# A nanobody against a DUF424 family protein

The starting design is a 115-residue nanobody, modelled with its CDR loops and part of its framework against a DUF424 family protein from the TACK group. Nothing here is measured experimentally: structures and binding effects alike are computational predictions.

Target sequence: MACDEASRKQGFYVKVHCANDQVLVAACDAELLGKAIRTKGGLDIYVSERFYGGSLMTPEDALEAMKSATSLNLMGNRIVNLALSSKIGHPDSVMVVGGVAHLILIHV

Starting nanobody: QVQLQESGGGLVQAGGSLRLSCAASGSIPRIRKTTWYRQAPGKQREWVATMYTEDLSLYASSVEGRFTLSRDNAKNTVYLQMNSLKPEDTAVYYCNLFQGNRHYWGQGTQVTVSS

In silico complex, binder last:
Amino acid sequence: MACDEASRKQGFYVKVHCANDQVLVAACDAELLGKAIRTKGGLDIYVSERFYGGSLMTPEDALEAMKSATSLNLMGNRIVNLALSSKIGHPDSVMVVGGVAHLILIHV
Amino acid sequence: QVQLQESGGGLVQAGGSLRLSCAASGSIPRIRKTTWYRQAPGKQREWVATMYTEDLSLYASSVEGRFTLSRDNAKNTVYLQMNSLKPEDTAVYYCNLFQGNRHYWGQGTQVTVSS
Repeated sequence: MACDEASRKQGFYVKVHCANDQVLVAACDAELLGKAIRTKGGLDIYVSERFYGGSLMTPEDALEAMKSATSLNLMGNRIVNLALSSKIGHPDSVMVVGGVAHLILIHV
Repeated sequence: QVQLQESGGGLVQAGGSLRLSCAASGSIPRIRKTTWYRQAPGKQREWVATMYTEDLSLYASSVEGRFTLSRDNAKNTVYLQMNSLKPEDTAVYYCNLFQGNRHYWGQGTQVTVSS
């Protein structure tokens, strides 16, 4: 319980989606899972548990998962910072939605 | 037409502070997404920090907690406040503006941190 709680507050939820030859890693800051992000247009974007709700990981494990993926979908300021600091993705590719960084990378 | 000018570099002792400026002029009415990069001799250019909105900036792990982005809309200028400088921060610092699907670069400003 205590170890899982500390990991959740400092960690990331990471879900691996495999289809055909593609490995999509969907990851989000742990505190965002299941929450709504209100956009300027009044529409909510949900940080879907079905899409992001996998294993709770430390930054090190999340980074390893991201490096193994062919595609990435990253939701949150902390996970995007981790990716960019590790030279995964480019700062110009980050979208900001409701004050939250979102980075999608598609490898072919 | 669009002119970016970095300023504020110089020589400083380790532990010191500098504030770099990136000012835009010409046909750019307001600076939006601004990125700082740096390049030390013989090394690849590395990402330092990006301001996405007035409320959201991201920083490379090597500078997080020491460097802070801010902006002055009246002066159309973005600032990089660099505190607790280390010799490994020595580099030419470049400002990049991404706007209208174009990248604009300044000429760079030298920062030298002595031990």

Numbering is sequential along each chain, not by an antibody scheme. The binder's K33 and Y52 hydrogen-bond to the target's backbone at D92 and P91, respectively, and its H103 bonds to D92. Binder residues W47, Y52, L56 and L58 cover a largely nonpolar surface, while S61 bonds to the target's S85.

Each round mutates the reference, meaning the best design so far.

## Around the target's D92

Q: The binder's I31 (CDR1) makes no lasting contact, and F98 (CDR3) grazes the target's D92. How is binding affected by I31→D with F98→Y?

A: Positively, the prediction says, and this becomes the reference. D31 still makes no lasting contact, but Y98 rests against D92, and the binder's K33 gains a hydrogen bond to the target's V94 backbone. Tyrosine's hydroxyl may suit these polar surroundings, though neither mutation can be credited alone.

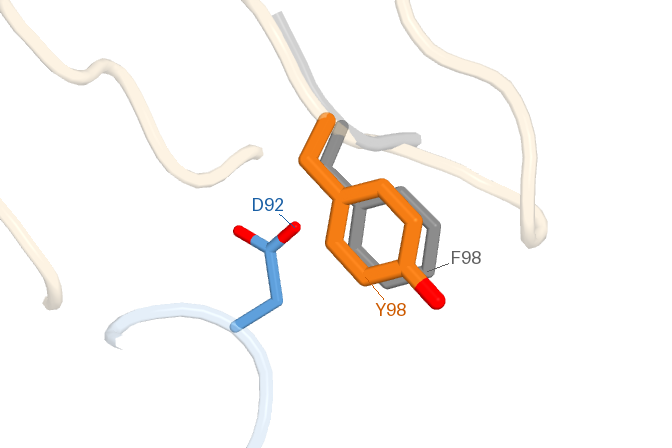
F98→Y beside the target's D92, with the old side chain gray, the new one orange and target residues blue. Each close-up shows one of several predicted models, with close polar atoms joined by dashes; the text follows the consensus of the predictions, so the two can differ.

Q: In CDR3, H103 hydrogen-bonds to the target's D92. Is H103→N likely to gain or lose affinity?

A: It is predicted to gain, and N103 joins D31 and Y98 in the reference. The smaller asparagine loses the bond and only brushes D92, so the contacts do not explain the improvement.

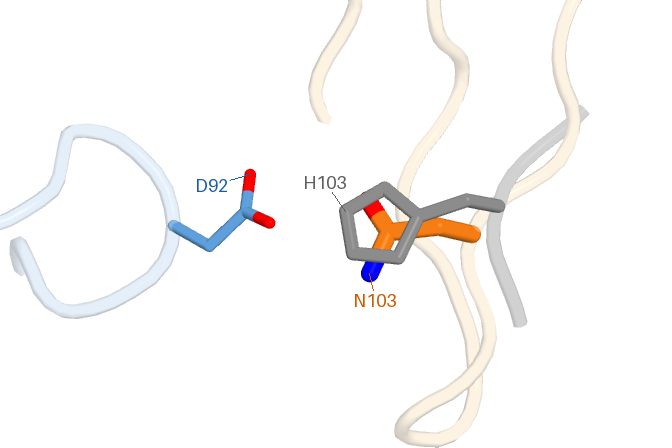
H103→N beside the target's D92.

## CDR1 and CDR2, from the target's P91 to V96

Q: The binder's T35 lightly touches the target's P91 and D92, and L56 lies against V96. Consider T35→R with L56→Y. Does the pair raise, lower or preserve binding?

A: It lowers predicted binding sharply, and is dropped. The variant finds no reliable position on the target. Both replacements are bulkier and may crowd the interface, but either could be responsible.

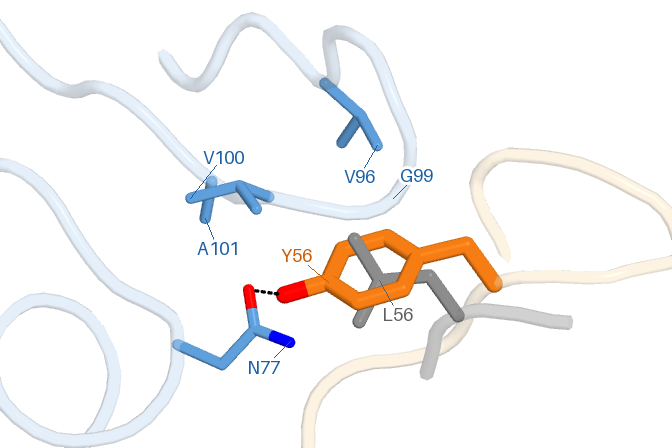
L56→Y near the target's N77, V96 and G99.

Q: The binder's K33 leans on the target's D92 and bonds to the D92 and V94 backbone. Y52 bonds to the P91 backbone and covers P91, V94 and V96. Does K33→I with Y52→L hurt or help?

A: It hurts badly in the model, so the reference stays. I33 merely skims P91, D92 and V94, while L52 keeps V94 and V96, and the binder's T50 meets P91. Neither new side chain can hydrogen-bond, a plausible cause.

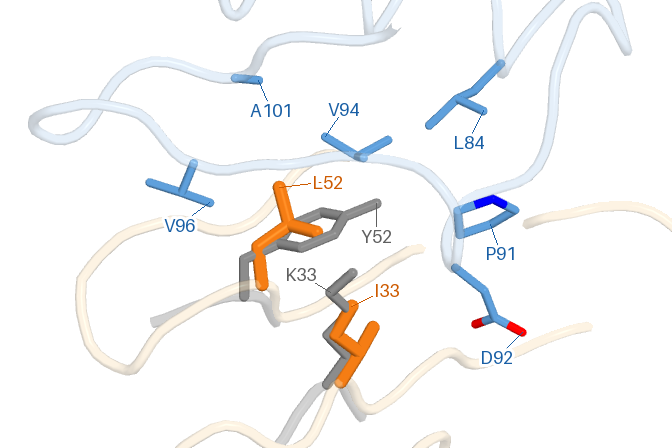
K33→I and Y52→L near the target's P91, D92, V94 and V96.

Q: Would Y52→L alone, changing the ring over the target's P91, V94 and V96, be preferred over the reference?

A: No; neither is predicted to bind better, and Y52 stays. Leucine again covers the valines while T50 takes up P91, so nonpolar contact seems sufficient here. That implicates K33→I in the previous loss.

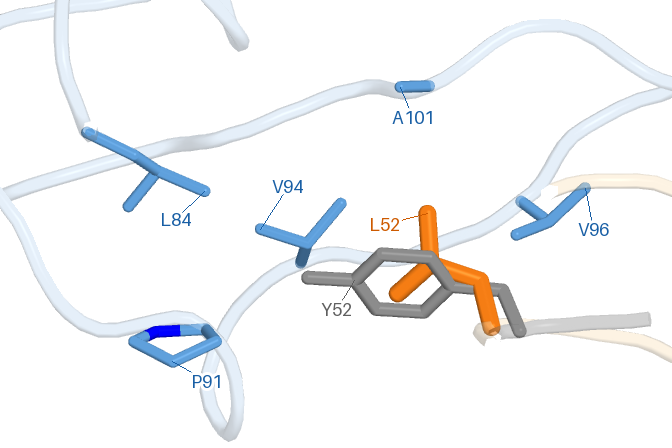
Y52→L near the target's P91, V94 and V96.

Q: The binder's L56 rests on V96, in a target strand. If you tried L56→Q, what would you anticipate?

A: A steep predicted decline, so leucine is kept. Glutamine reaches both V96 and the target's G99, but probably pays for placing a polar amide against a nonpolar surface without a hydrogen-bond partner.

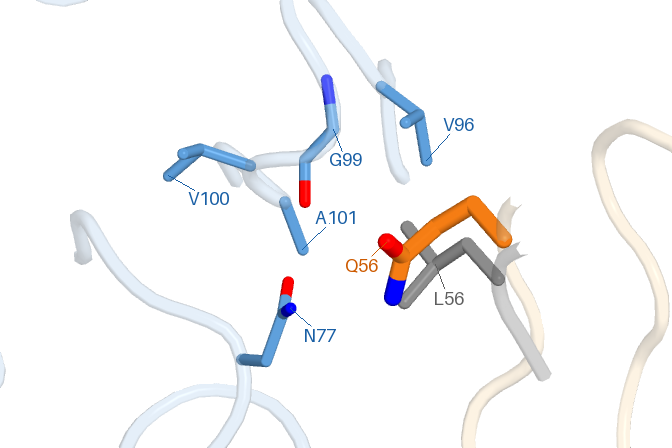
L56→Q near the target's V96 and G99.

## CDR3 and CDR2 against the target's P91 and D92

Q: The binder's Y98 lies against the target's D92. How is binding affected by Y98→K?

A: Very negatively in the prediction, and Y98 stays. Lysine forms a salt bridge with D92, but the binder's K33 loses its bond to the V94 backbone. The ring may help position K33, a service that charge pairing does not replace.

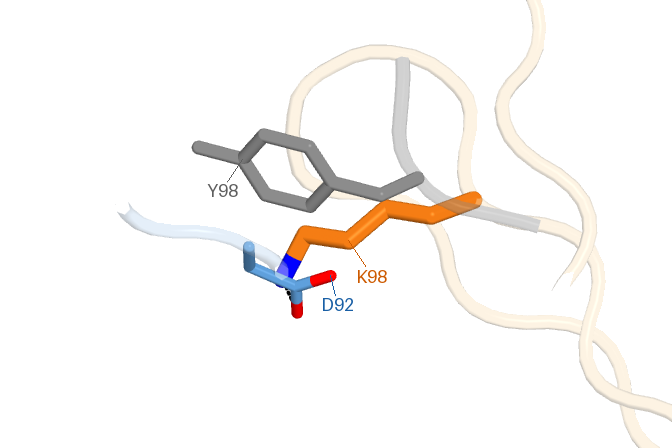
Y98→K beside the target's D92.

Q: Y52 spans the target's P91, V94 and V96. Is Y52→W likely to gain or lose affinity?

A: It is predicted to lose a great deal, and is set aside. Tryptophan keeps the P91 backbone bond and also reaches the target's L84. The binder's Y37, T50 and L56 gain contacts with H90, P91 and N77, respectively. These additions do not explain the loss, though the larger ring may force a less favorable fit.

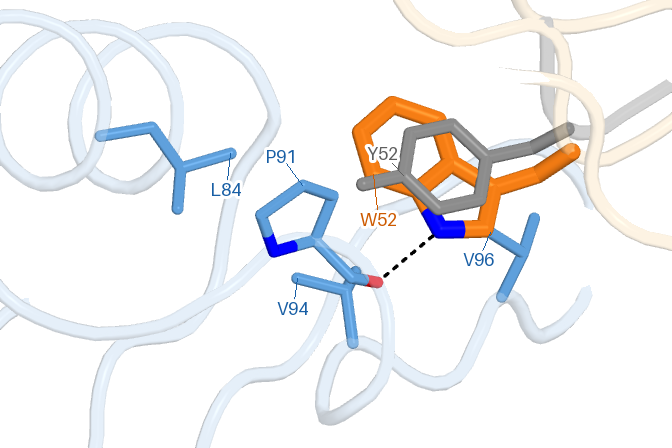
Y52→W near the target's L84, P91, V94 and V96.

Q: The binder's L56 contacts the target's V96, and N103 brushes D92. Do L56→I and N103→T together raise, lower or preserve binding?

A: They lower it in the model, and neither is kept. I56 touches V96 and G99, while T103 still only grazes D92. The contacts reveal neither the cause nor which mutation is responsible.

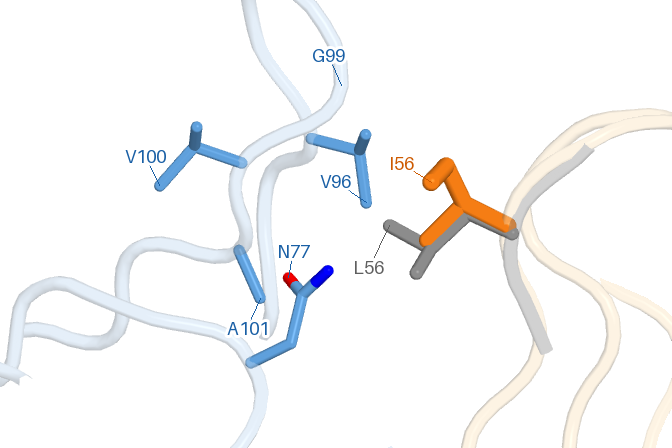
L56→I near the target's V96 and G99.

Q: K33 bonds to the target's D92 and V94 backbone, and Y98 leans on D92. Say whether K33→Q with Y98→F hurts or helps.

A: It hurts predicted binding greatly, so the reference stands. Q33 hydrogen-bonds to D92 but loses lysine's backbone bonds, while F98 keeps its D92 contact. A shorter, neutral amide may be a poor stand-in for lysine, although the missing tyrosine hydroxyl could also matter.

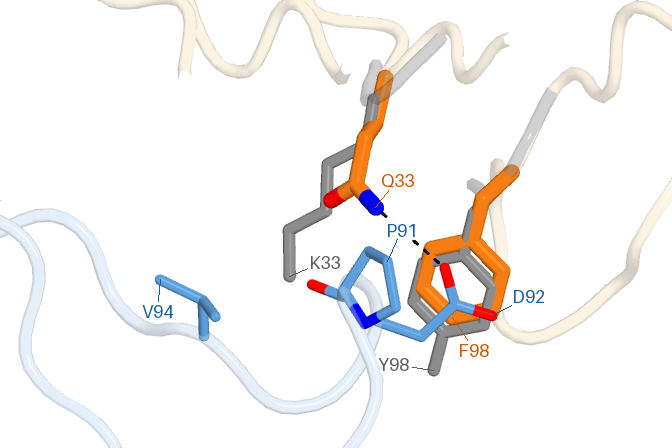
K33→Q and Y98→F near the target's P91, D92 and V94.

## The target's N81 helix and nearby contacts

Q: The binder's T35 skims the target's P91 and D92, and the backbone of Y59 (CDR2) bonds to N81. Would T35→L with Y59→Q be preferred over the reference?

A: No, the reference is predicted to bind far better. Q59 keeps the backbone bond and L35 presses against P91, but the binder's W47 loses touch with the target's S85, and S61 loses its side-chain bond there. The binder may have shifted along this helix.

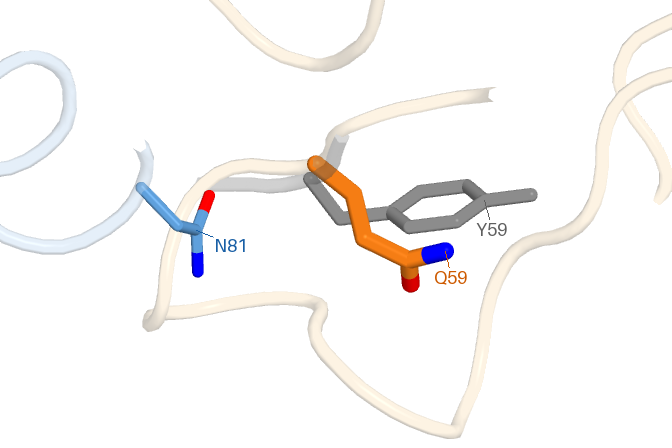
Y59→Q beside the target's N81.

Q: With L56 on the target's V96 and Y59 bonded to N81, what would you anticipate from L56→I with Y59→L?

A: Essentially no predicted change, and the reference stays. I56 touches V96 and G99, L59 keeps the N81 bond, and the binder's E54 gains contact with V96 and a bond to the target's G98 backbone. Isoleucine seems tolerable, which casts suspicion on N103→T earlier, unless Y59→L compensates here.

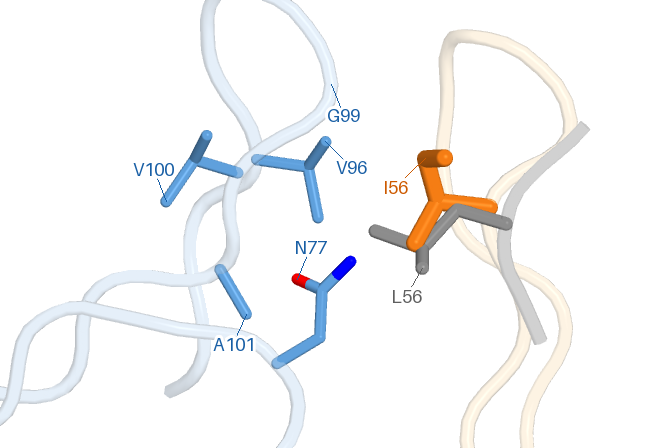
L56→I near the target's N77, V96 and G99.

Q: Y59 holds the target's N81 through its backbone. How is binding affected by Y59→Q alone?

A: It isn't, really, in the model, and Y59 is retained. The bond survives, as expected for one that needs no particular side chain. This points to T35→L as the likely trouble when the two were paired.

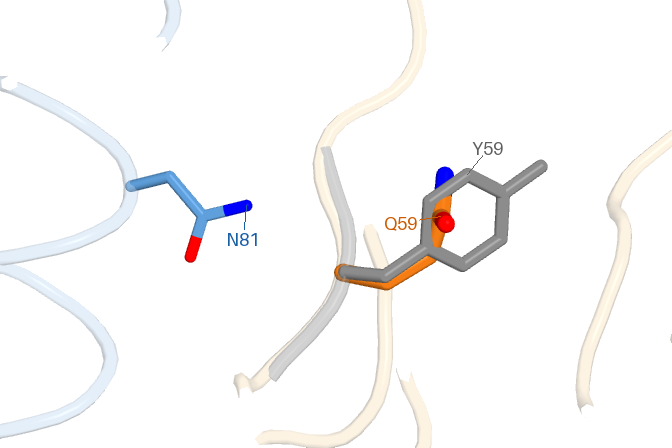
Y59→Q beside the target's N81.

## The CDR3 and CDR1 loops

Q: The binder's R102 has no lasting contact with the target. Is R102→V likely to gain or lose affinity?

A: Likely neither; predicted affinity holds, and R102 stays. Valine makes no lasting contact either, which probably explains why removing the charge matters so little.

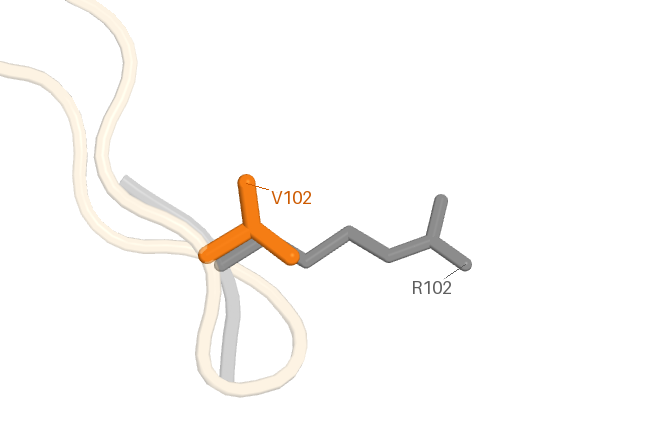
R102→V, with no target residue close enough to draw.

Q: Y98 sets its ring against the target's D92. Does Y98→I raise, lower or preserve binding?

A: It lowers predicted binding greatly, and is not kept. Isoleucine still contacts D92, so contact alone is not the explanation. Together with the lysine result, this suggests that a flat aromatic ring matters here.

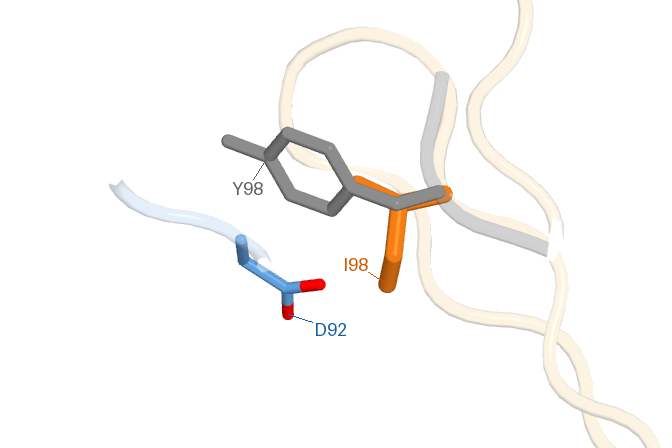
Y98→I beside the target's D92.

Q: K33 reaches the target's backbone at D92 and V94. Does K33→Y hurt or help?

A: It hurts severely in the prediction, and lysine stays. No dependable bound arrangement emerges. A rigid ring probably cannot follow lysine's slender path to those backbone groups.

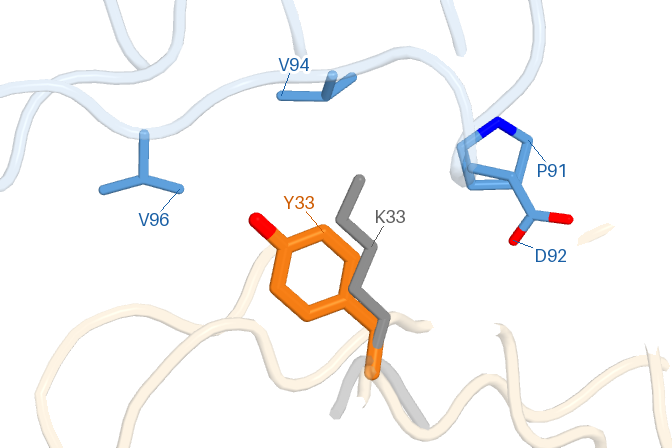
K33→Y laid onto the reference's pose, near the target's P91, D92, V94 and V96.

## What this target wants

The best design comes from round 2 and carries I31→D, F98→Y and H103→N. It is predicted to bind far better than the start, with a confidently modelled interface.

Final nanobody: QVQLQESGGGLVQAGGSLRLSCAASGSIPRDRKTTWYRQAPGKQREWVATMYTEDLSLYASSVEGRFTLSRDNAKNTVYLQMNSLKPEDTAVYYCNLYQGNRNYWGQGTQVTVSS

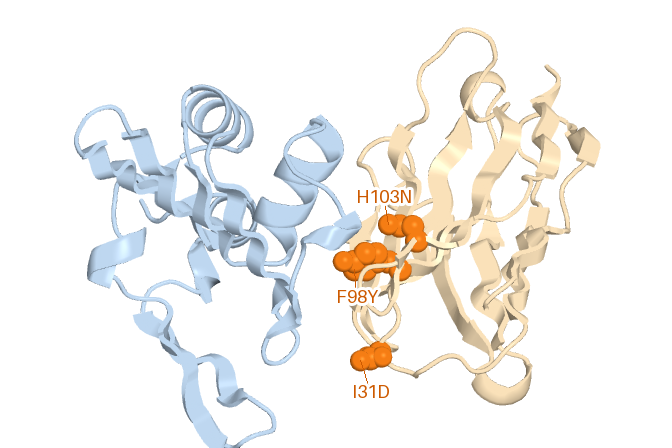
The whole final complex, with the target pale blue, the binder pale orange and side chains that differ from the start as orange spheres.

Around the target's D92, the predictions favor lysine at binder position 33, bonding to the backbone, and tyrosine at 98. At 103, they prefer asparagine to histidine.

Over the target's P91, V94 and V96, they favor moderate nonpolar bulk: tyrosine or leucine at binder position 52, and leucine or perhaps isoleucine at 56. The binder's W47, L58 and S61 hold the target's helix from N77 to S85, but no round varies them. Position 59 contributes through its backbone and tolerates other side chains, while 102 accepts valine.

The predictions argue against replacing K33, putting lysine or isoleucine at 98, tryptophan at 52 or glutamine at 56, and probably against enlarging T35. Extra contacts, even a salt bridge, do not by themselves mean better predicted binding.